# Nanobody design review: a nucleotidyltransferase domain target

The target was the polymerase beta nucleotidyltransferase domain-containing protein from Halarsenatibacter silvermanii.

Target sequence: MKNVIPRDHQDQVDKAVEILKEAGCDEIYVYGSILDKDKESSDIDLAVKGCPPDKFFKVYSELMFALDYPVDLIDLDRDKDFAEYLMSKGKLLNVS

Starting nanobody (VHH), numbered sequentially rather than by an antibody scheme: QVQLVESGGGLVQPGRSLRLSCAASGYISSIKIIAWYRQAPGKQRELVASIVDDGDTMYADSVKGRFTISRDNGKNTVYLQMNSLKPEDTAVYYCNVRSRHYWGQGTQVTVSS

Predicted starting complex, target first:
């Protein structure tokens, strides 16, 4: 299955990537229903590796204000079980 | 699972102040981000202010300089101090964790002459 971000979300994902990179996050991924082109998605689910720990929740709050859609941000360095699940299922799209 | 209950709303004249409270059922110190939202009749719910566990705050442009979010871990409560209230601030105000969750009943703020 080909993972393609819908056009109406692409600008939002690009904005999120810019914000996360500026905060110092190394790797940025999209997951969840936004990757299913046959489903309507109202949320932007993001996952990161290498974010400075003292910046993670600050940048998360910044995304909440910057994006037009509800956002969820997961720290893959802290949530090892969820990270392993997503990686094992190939449900992450690198957008760094 | 933490439950948050809003209070402190009311009817006030323009230019006046109100302080909203958001009381938590669990330890607030374990919650990393708490935010205030509001929903005016016929409008979508909007993010107003947020506070991170390290004390950093953010505000919507429409309320910057007038509203202050704060937290008191000892009282297990988050506050929204609303100064210089305008009729445009009329809404039901909600506190919630992050941007995705079930919503409580909120607290009504009405700013009217």
């Amino acid at each position: 299955m080909k993972n393609v971000i819908p056009r109406d979300h692409q600008d939002q994902v690009d904005k999120a990537v810019e914000i996360l990179k500026e905060a110092g996050c190394d790797e940025i991924y999209v997951y969840g229903s936004i990757l299913d082109k046959d489903k309507e998605s109202s949320d932007i689910d993001l996952a990161v590796k290498g974010c400075p720990p003292d910046k993670f929740f600050k940048v998360y709050s910044e995304l909440m204000f910057a994006l037009d859609y509800p956002v969820d941000l997961i720290d893959l360095d802290r949530d090892k079980d969820f990270a392993e699940y997503l990686m094992s299922k190939g449900k992450l799209l690198n957008v760094s | 699972q933490v439950q948050l209950v809003e209070s402190g709303g009311g009817l006030v004249q323009p230019g006046r102040s109100l302080r909203l409270s958001c009381a938590a059922s669990g330890y607030i110190s374990s919650i990393k981000i708490i935010a205030w939202y509001r929903q005016a009749p016929g409008k979508q719910r909007e993010l107003v202010a947020s506070i991170v566990d390290d004390g950093d705050t953010m505000y919507a442009d429409s309320v910057k300089g007038r509203f202050t979010i704060s937290r008191d871990n000892g009282k297990n409560t988050v506050y929204l101090q609303m100064n210089s209230l305008k009729p445009e601030d009329t809404a039901v105000y909600y506190c919630n964790v992050r941007s995705r969750h079930y919503w409580g009943q909120g607290t009504q703020v009405t700013v009217s002459s």

All structures and outcomes here were computed, so each verdict rests on a prediction and not on a laboratory measurement.

## 1. Arg98→Asn

Arg98→Asn, in CDR3, was predicted to strengthen binding and was carried forward into the parent sequence, the best design so far. Both side chains rested against target Tyr60, so the contacts did not explain the gain. A shorter, neutral residue may simply have been easier to accommodate beside that ring.

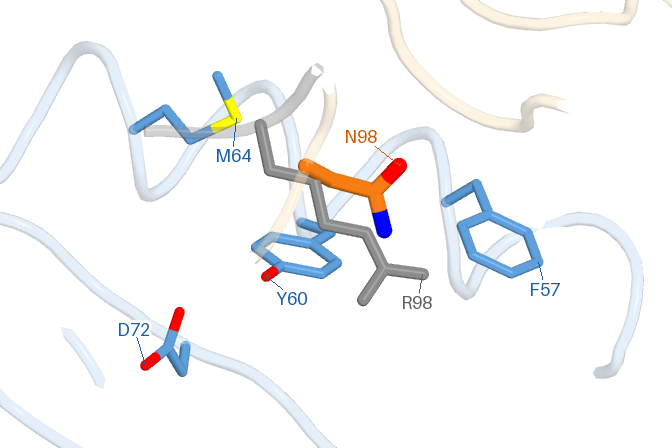
Arg98→Asn near target Phe57, Tyr60, Met64 and Asp72, with the old side chain gray, the new one orange and target residues blue. In every panel, a dashed line is a polar contact in that particular model; a bond that most other predictions lack is treated as absent in the text.

## 2. Ser50→Asp and Asp54→Tyr

The CDR2 pair Ser50→Asp and Asp54→Tyr was predicted to weaken binding sharply. In the parent sequence, Ser50 hydrogen-bonded to target Ser61 and touched target Phe65, while binder Asp54 formed a salt bridge with target Lys58. The candidate could not be placed reliably on the target. Burying a charge at position 50 or losing the salt bridge could each have been responsible.

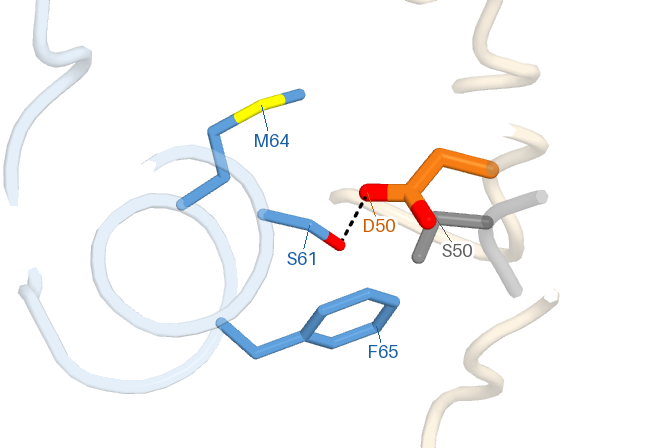
Ser50→Asp with target Ser61, Met64 and Phe65.

## 3. Ile33→Leu and Ser50→Gly

Combining Ile33→Leu in CDR1 with Ser50→Gly greatly weakened predicted binding. Ile33 had lain against Phe57, Tyr60, Ser61 and Met64 on the target helix, but no dependable arrangement emerged for the candidate. Glycine lacks the hydroxyl that Ser50 offered target Ser61, a plausible cost, although the two substitutions were not separated here.

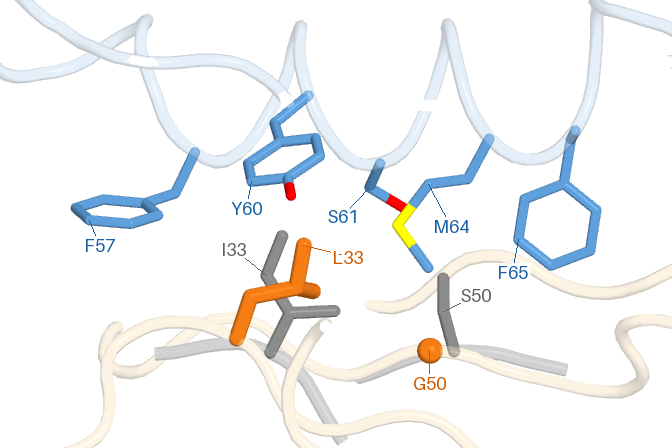
Ile33→Leu and Ser50→Gly with target Phe57, Tyr60, Ser61, Met64 and Phe65.

## 4. Ile33→Leu and Ser99→Gly

Ile33→Leu, this time with Ser99→Gly in CDR3, was predicted to strengthen binding, and both entered the parent sequence. Leu33 kept target Phe57, Tyr60 and Ser61 but lost Met64. Ser99 had no consistent partner, whereas the Gly99 backbone hydrogen-bonded to target Tyr60, perhaps helped by glycine's flexibility. Binder Val52 gained contact with target Lys58, and binder Asn98 shifted from target Tyr60 to Phe57. Neither substitution earned sole credit, but the result pointed to Gly50 as the likelier problem in candidate 3.

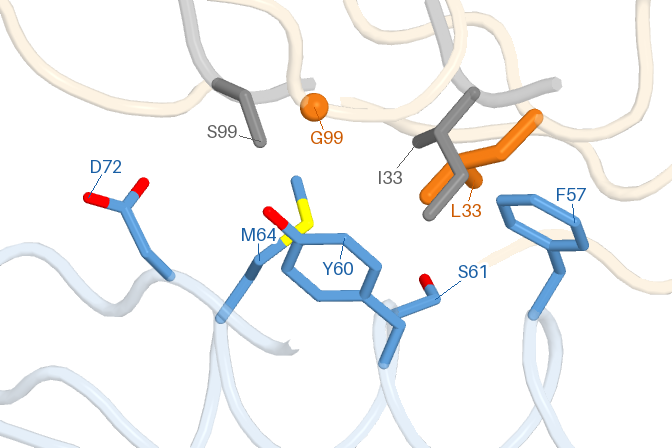
Ile33→Leu and Ser99→Gly with target Phe57, Tyr60, Ser61, Met64 and Asp72.

## 5. Asp56→Asn

Asp56→Asn, in CDR2, left predicted binding essentially unchanged and was not kept. Asp56 had packed against target Lys58 and formed a salt bridge with it, while the neutral amide only grazed it. That ion pair apparently contributed little, as is common for charges exposed to water.

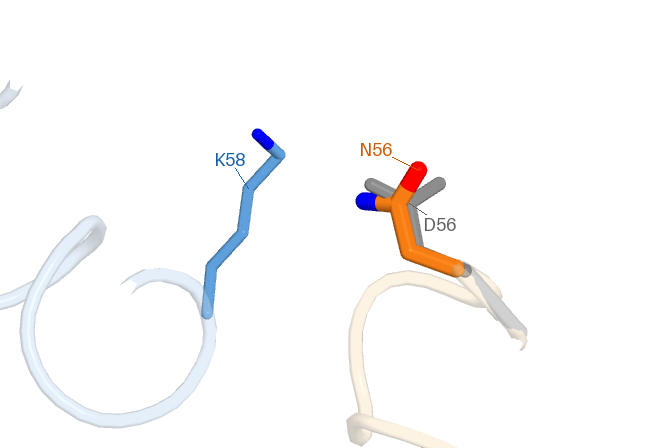
Asp56→Asn beside target Lys58.

## 6. Leu33→Ile and Asn98→Tyr

The reversion Leu33→Ile, together with Asn98→Tyr, was predicted to weaken binding considerably. Ile33 retained target Phe57 and Tyr60 but not Ser61. Tyr98 kept target Phe57, added Tyr60 and hydrogen-bonded to the backbone of target Leu73. Meanwhile, binder Val52 left target Lys58, and binder His101 lost its hydrogen bond to target Asp72. The large ring may have won its contacts at the expense of the rest of CDR3, though the reversion could also have contributed.

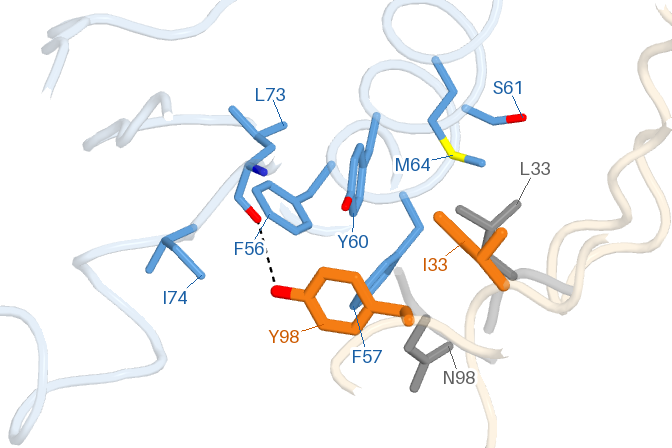
Leu33→Ile and Asn98→Tyr with target residues including Phe57, Tyr60, Ser61 and Leu73.

## 7. Val52→Thr and Met58→His

With Val52→Thr and Met58→His, both in CDR2, predicted binding weakened. Val52 had sat against target Phe57 and Lys58, which the similarly sized but more polar threonine scarcely reached. Binder Met58 had covered target Ser61, Glu62 and Phe65; histidine kept Phe65 and hydrogen-bonded to Ser61, but lost Glu62. Reduced nonpolar packing at either position could have explained the decline.

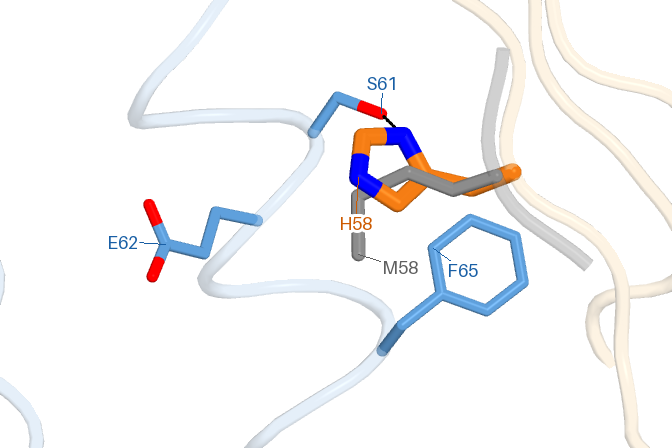
Met58→His with target Ser61, Glu62 and Phe65.

## 8. Val52→Lys and Gly99→Trp

Val52→Lys with Gly99→Trp was predicted to weaken binding severely, and the modelled complex was too uncertain to assign contacts. Lysine put a positive charge where valine had touched target Phe57 and Lys58, inviting repulsion from the latter. Tryptophan added great bulk where the glycine backbone had bonded to target Tyr60. Either could have disrupted the fit.

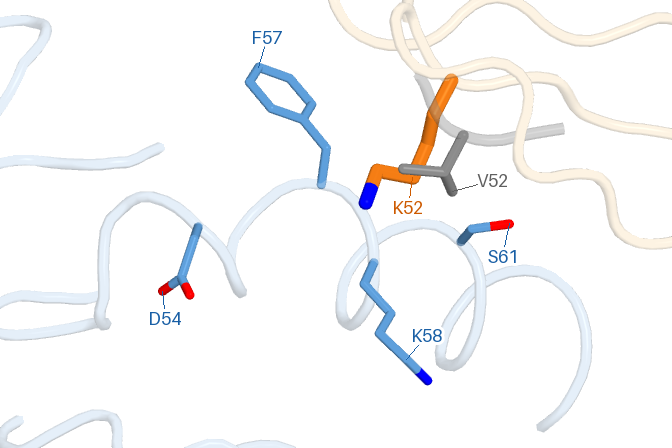
Val52→Lys with target Asp54, Phe57, Lys58 and Ser61.

## 9. Ile34→Thr and Ala35→Leu

The CDR1 pair Ile34→Thr and Ala35→Leu was predicted to strengthen binding, and both joined the parent sequence. Position 34 made no lasting target contact before or after. Ala35 had only brushed target Met64, whereas leucine was long enough to pack against it. Binder Leu33 also gained target Met64 while giving up Tyr60, and binder Val52 lost target Phe57. Better hydrophobic enclosure of the methionine was a likely explanation, although an indirect effect of Thr34 remained possible.

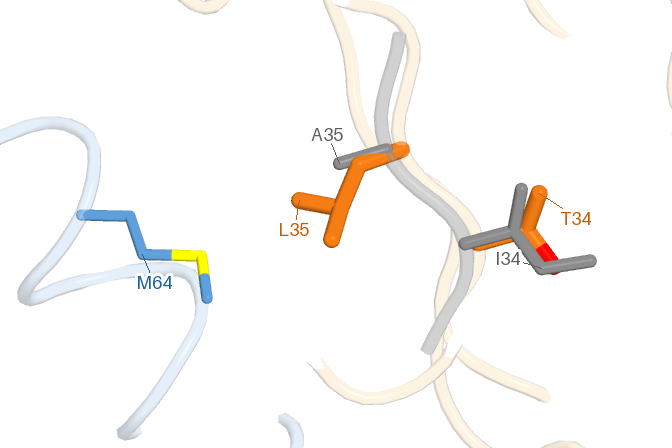
Ala35→Leu and Ile34→Thr with target Met64.

## 10. Leu33→Met

Leu33→Met made no appreciable difference to predicted binding, so leucine stayed. Methionine preserved the contacts with target Phe57, Ser61 and Met64 and added Tyr60. Binder Val52 regained target Phe57, while binder Met58 lost target Ser61. The site seemed to accept a flexible hydrophobic chain of similar volume without rewarding its extra reach.

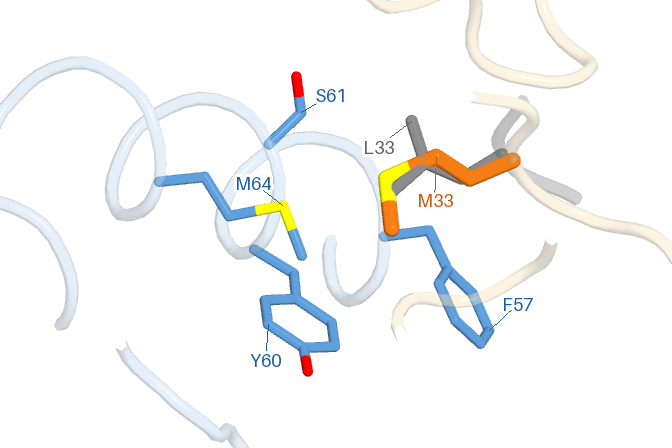
Leu33→Met with target Phe57, Tyr60, Ser61 and Met64.

## 11. Lys32→Phe

After Lys32→Phe in CDR1, predicted binding was about the same, and the parent sequence stood. Both residues leaned on target Phe57. The hydrocarbon portion of lysine may already have supplied what this contact needed, leaving little for an aromatic ring to add.

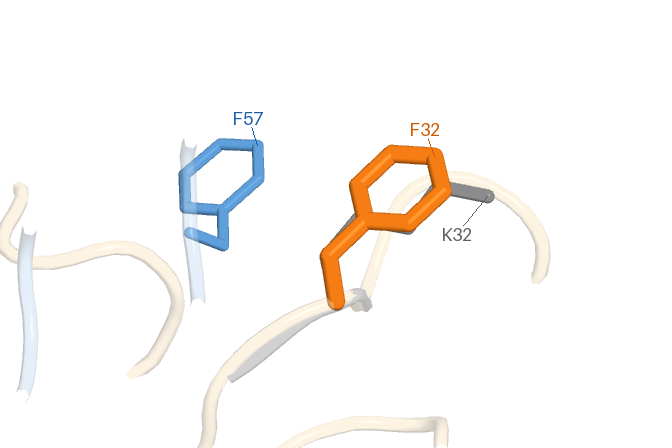
Lys32→Phe beside target Phe57.

## 12. Val52→Asp and Gly99→Ser

Val52→Asp and the reversion Gly99→Ser were together predicted to weaken binding greatly. Asp52 replaced valine's packing against target Lys58 with a salt bridge. Gly99 had lightly touched target Tyr60, Met64 and Asp72, whereas serine held no stable contact. Binder Arg100 gained salt bridges to target Asp43 and Asp72, but binder Leu33 lost target Phe57, and binder His101 lost its hydrogen bond to target Asp72. The new ion pairs apparently could not offset those losses, perhaps because charged groups must shed water to pair.

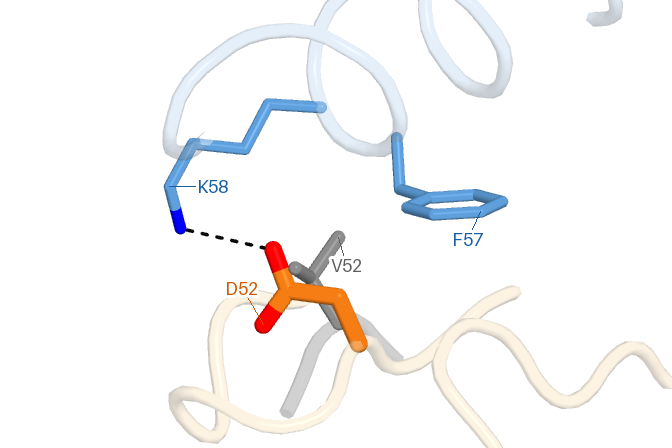
Val52→Asp with target Phe57 and Lys58.

## 13. Leu33→Tyr and Val52→Ile

Pairing Leu33→Tyr with Val52→Ile sharply weakened predicted binding. Leu33 had fitted among target Phe57, Ser61 and Met64, and Val52 against target Lys58, but the candidate found no convincing binding position. Both substitutions added volume facing the helix, so crowding at either site was possible.

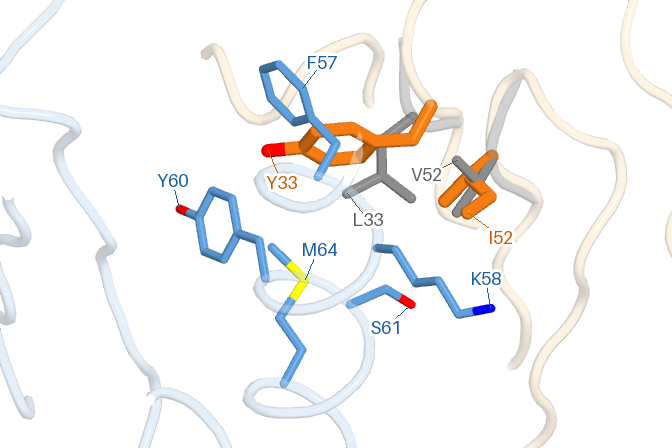
Leu33→Tyr and Val52→Ile laid onto the parent sequence's pose, with target Phe57, Lys58, Tyr60, Ser61 and Met64.

## 14. Met58→His

On its own, Met58→His was predicted to leave binding much as it was, and it was not adopted. Histidine maintained packing with target Ser61 and Phe65, exchanging the Glu62 contact for a hydrogen bond to Ser61. This suggested that Val52→Thr had been the costlier part of candidate 7, though the parent sequence had changed since then.

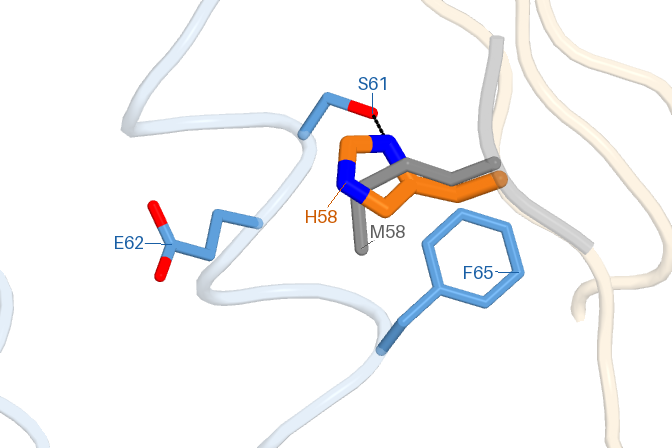
Met58→His beside target Ser61, Glu62 and Phe65.

## 15. Ser50→Ile

The single substitution Ser50→Ile was predicted to weaken binding severely. Isoleucine packed against target Ser61, Met64 and Phe65 but could not reproduce serine's hydrogen bond to Ser61. Binder Leu33 also lost target Ser61 and Met64 while gaining Tyr60. Taken with the aspartate and glycine candidates, this implied that position 50 needed both small size and a neutral hydroxyl.

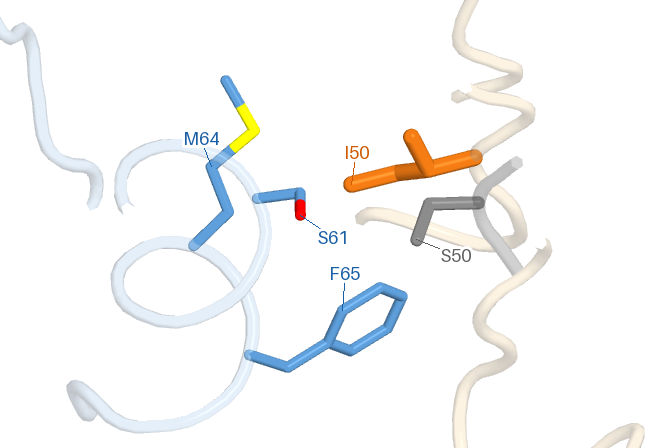
Ser50→Ile with target Ser61, Met64 and Phe65.

## 16. Leu35→Ile and Asn98→Phe

Leu35→Ile with Asn98→Phe was predicted to weaken binding. Position 35 still touched target Met64, and Phe98 reached target Tyr60 as well as Phe57. Binder Val52 and Asp56 gained packing against target Phe57 and Lys58, respectively. However, binder Leu33 lost target Phe57 and Met64, and the hydrogen bond from binder His101 to target Asp72 disappeared. As in candidate 6, a ring at position 98 may have displaced CDR3, but its effect was not isolated.

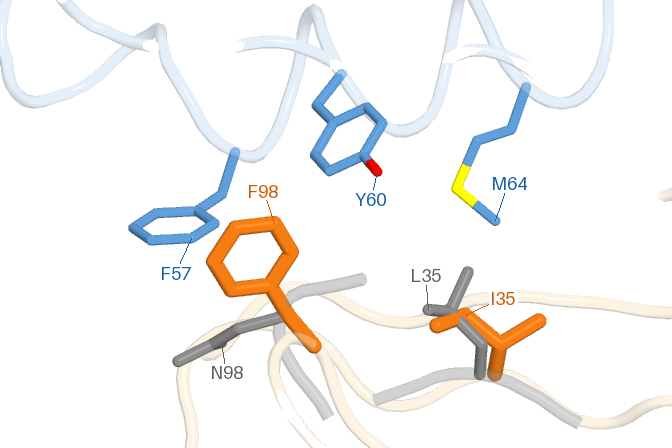
Asn98→Phe and Leu35→Ile with target Phe57, Tyr60 and Met64.

## 17. Leu33→Tyr

Leu33→Tyr alone weakened predicted binding by a wide margin. Where leucine had nestled against target Phe57, Ser61 and Met64, tyrosine yielded no trustworthy complex. Its rigid ring was probably too large for that space. This substitution was enough to account for candidate 13, leaving the effect of Val52→Ile unknown.

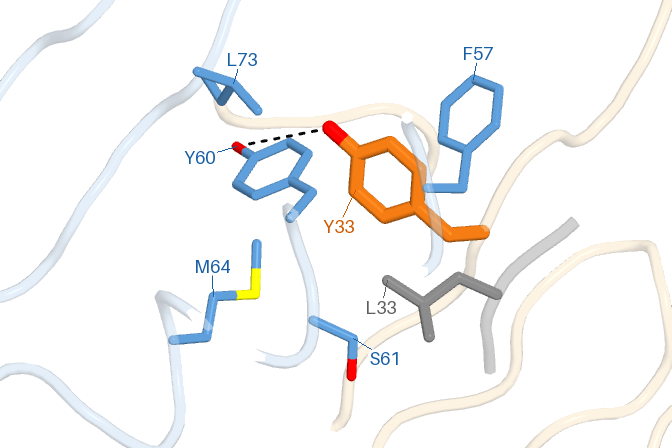
Leu33→Tyr with target Phe57, Tyr60, Ser61, Met64 and Leu73.

## 18. Leu33→Phe and Asp56→Glu

Together, Leu33→Phe and Asp56→Glu were predicted to weaken binding greatly. Phe33 kept target Phe57 and Met64 but traded Ser61 for Tyr60. Glu56 preserved the salt bridge to target Lys58 and added packing there. Binder Asn98 lost target Phe57, and binder His101 no longer hydrogen-bonded to target Asp72. Given the tyrosine result, the ring at position 33 was the likelier cause.

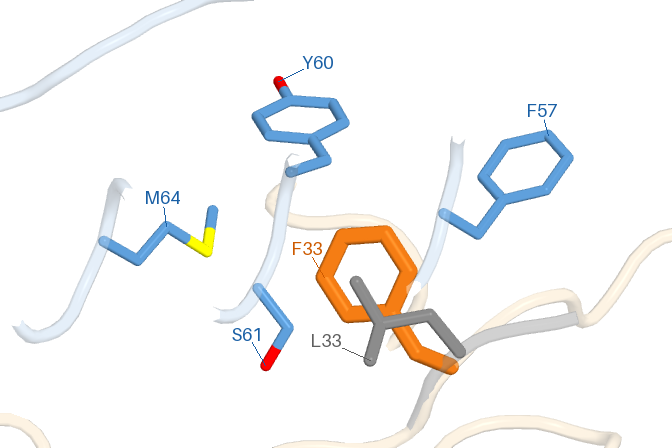
Leu33→Phe with target Phe57, Tyr60, Ser61 and Met64.

## The final design and what the target favored

Candidate 9 was the best overall, carrying Ile33→Leu, Ile34→Thr, Ala35→Leu, Arg98→Asn and Ser99→Gly. It was predicted to bind far more strongly than the starting nanobody, and its interface was modelled with confidence.

Final sequence: QVQLVESGGGLVQPGRSLRLSCAASGYISSIKLTLWYRQAPGKQRELVASIVDDGDTMYADSVKGRFTISRDNGKNTVYLQMNSLKPEDTAVYYCNVNGRHYWGQGTQVTVSS

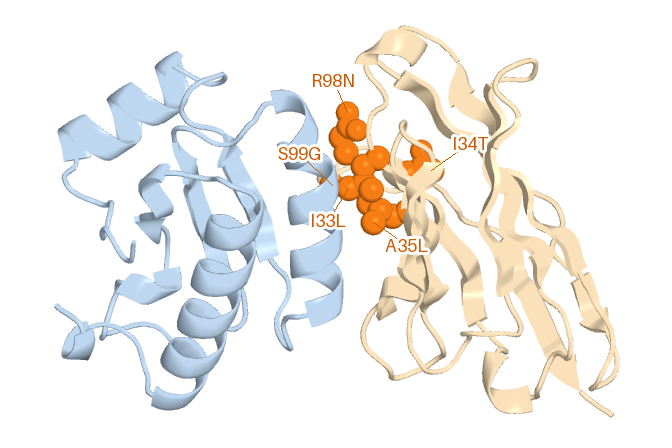
The whole final complex, with the target pale blue, the binder pale orange and side chains that differ from the start as orange spheres.

The predictions favored close, largely aliphatic packing against the target helix from Phe57 to Phe65. Binder position 33 suited leucine or methionine. Leu33, Leu35 and framework Leu47 surrounded target Met64, with Leu47 also reaching target Phe65. Within this patch, binder Ser50 supplied a small hydrogen-bonding partner for target Ser61, and every candidate that replaced it fared far worse.

In CDR3, the predictions favored compact Asn98 and, as part of a pair, Gly99. The hydrogen bond from binder His101 to target Asp72 looked worth preserving, since several weaker candidates lost it, although His101 itself was never varied. Binder positions 32, 56 and 58 were more forgiving, accepting phenylalanine, asparagine and histidine, respectively, without predicted gain.

The predictions argued against aromatic rings at binder position 33 and against replacing Ser50. Less firmly, because the evidence came only from paired substitutions, they disfavored rings at position 98 and polar or charged replacements for Val52. Extra contacts and salt bridges brought no predicted benefit when they came with a poorer fit of Leu33 against the helix or the loss of the His101 hydrogen bond.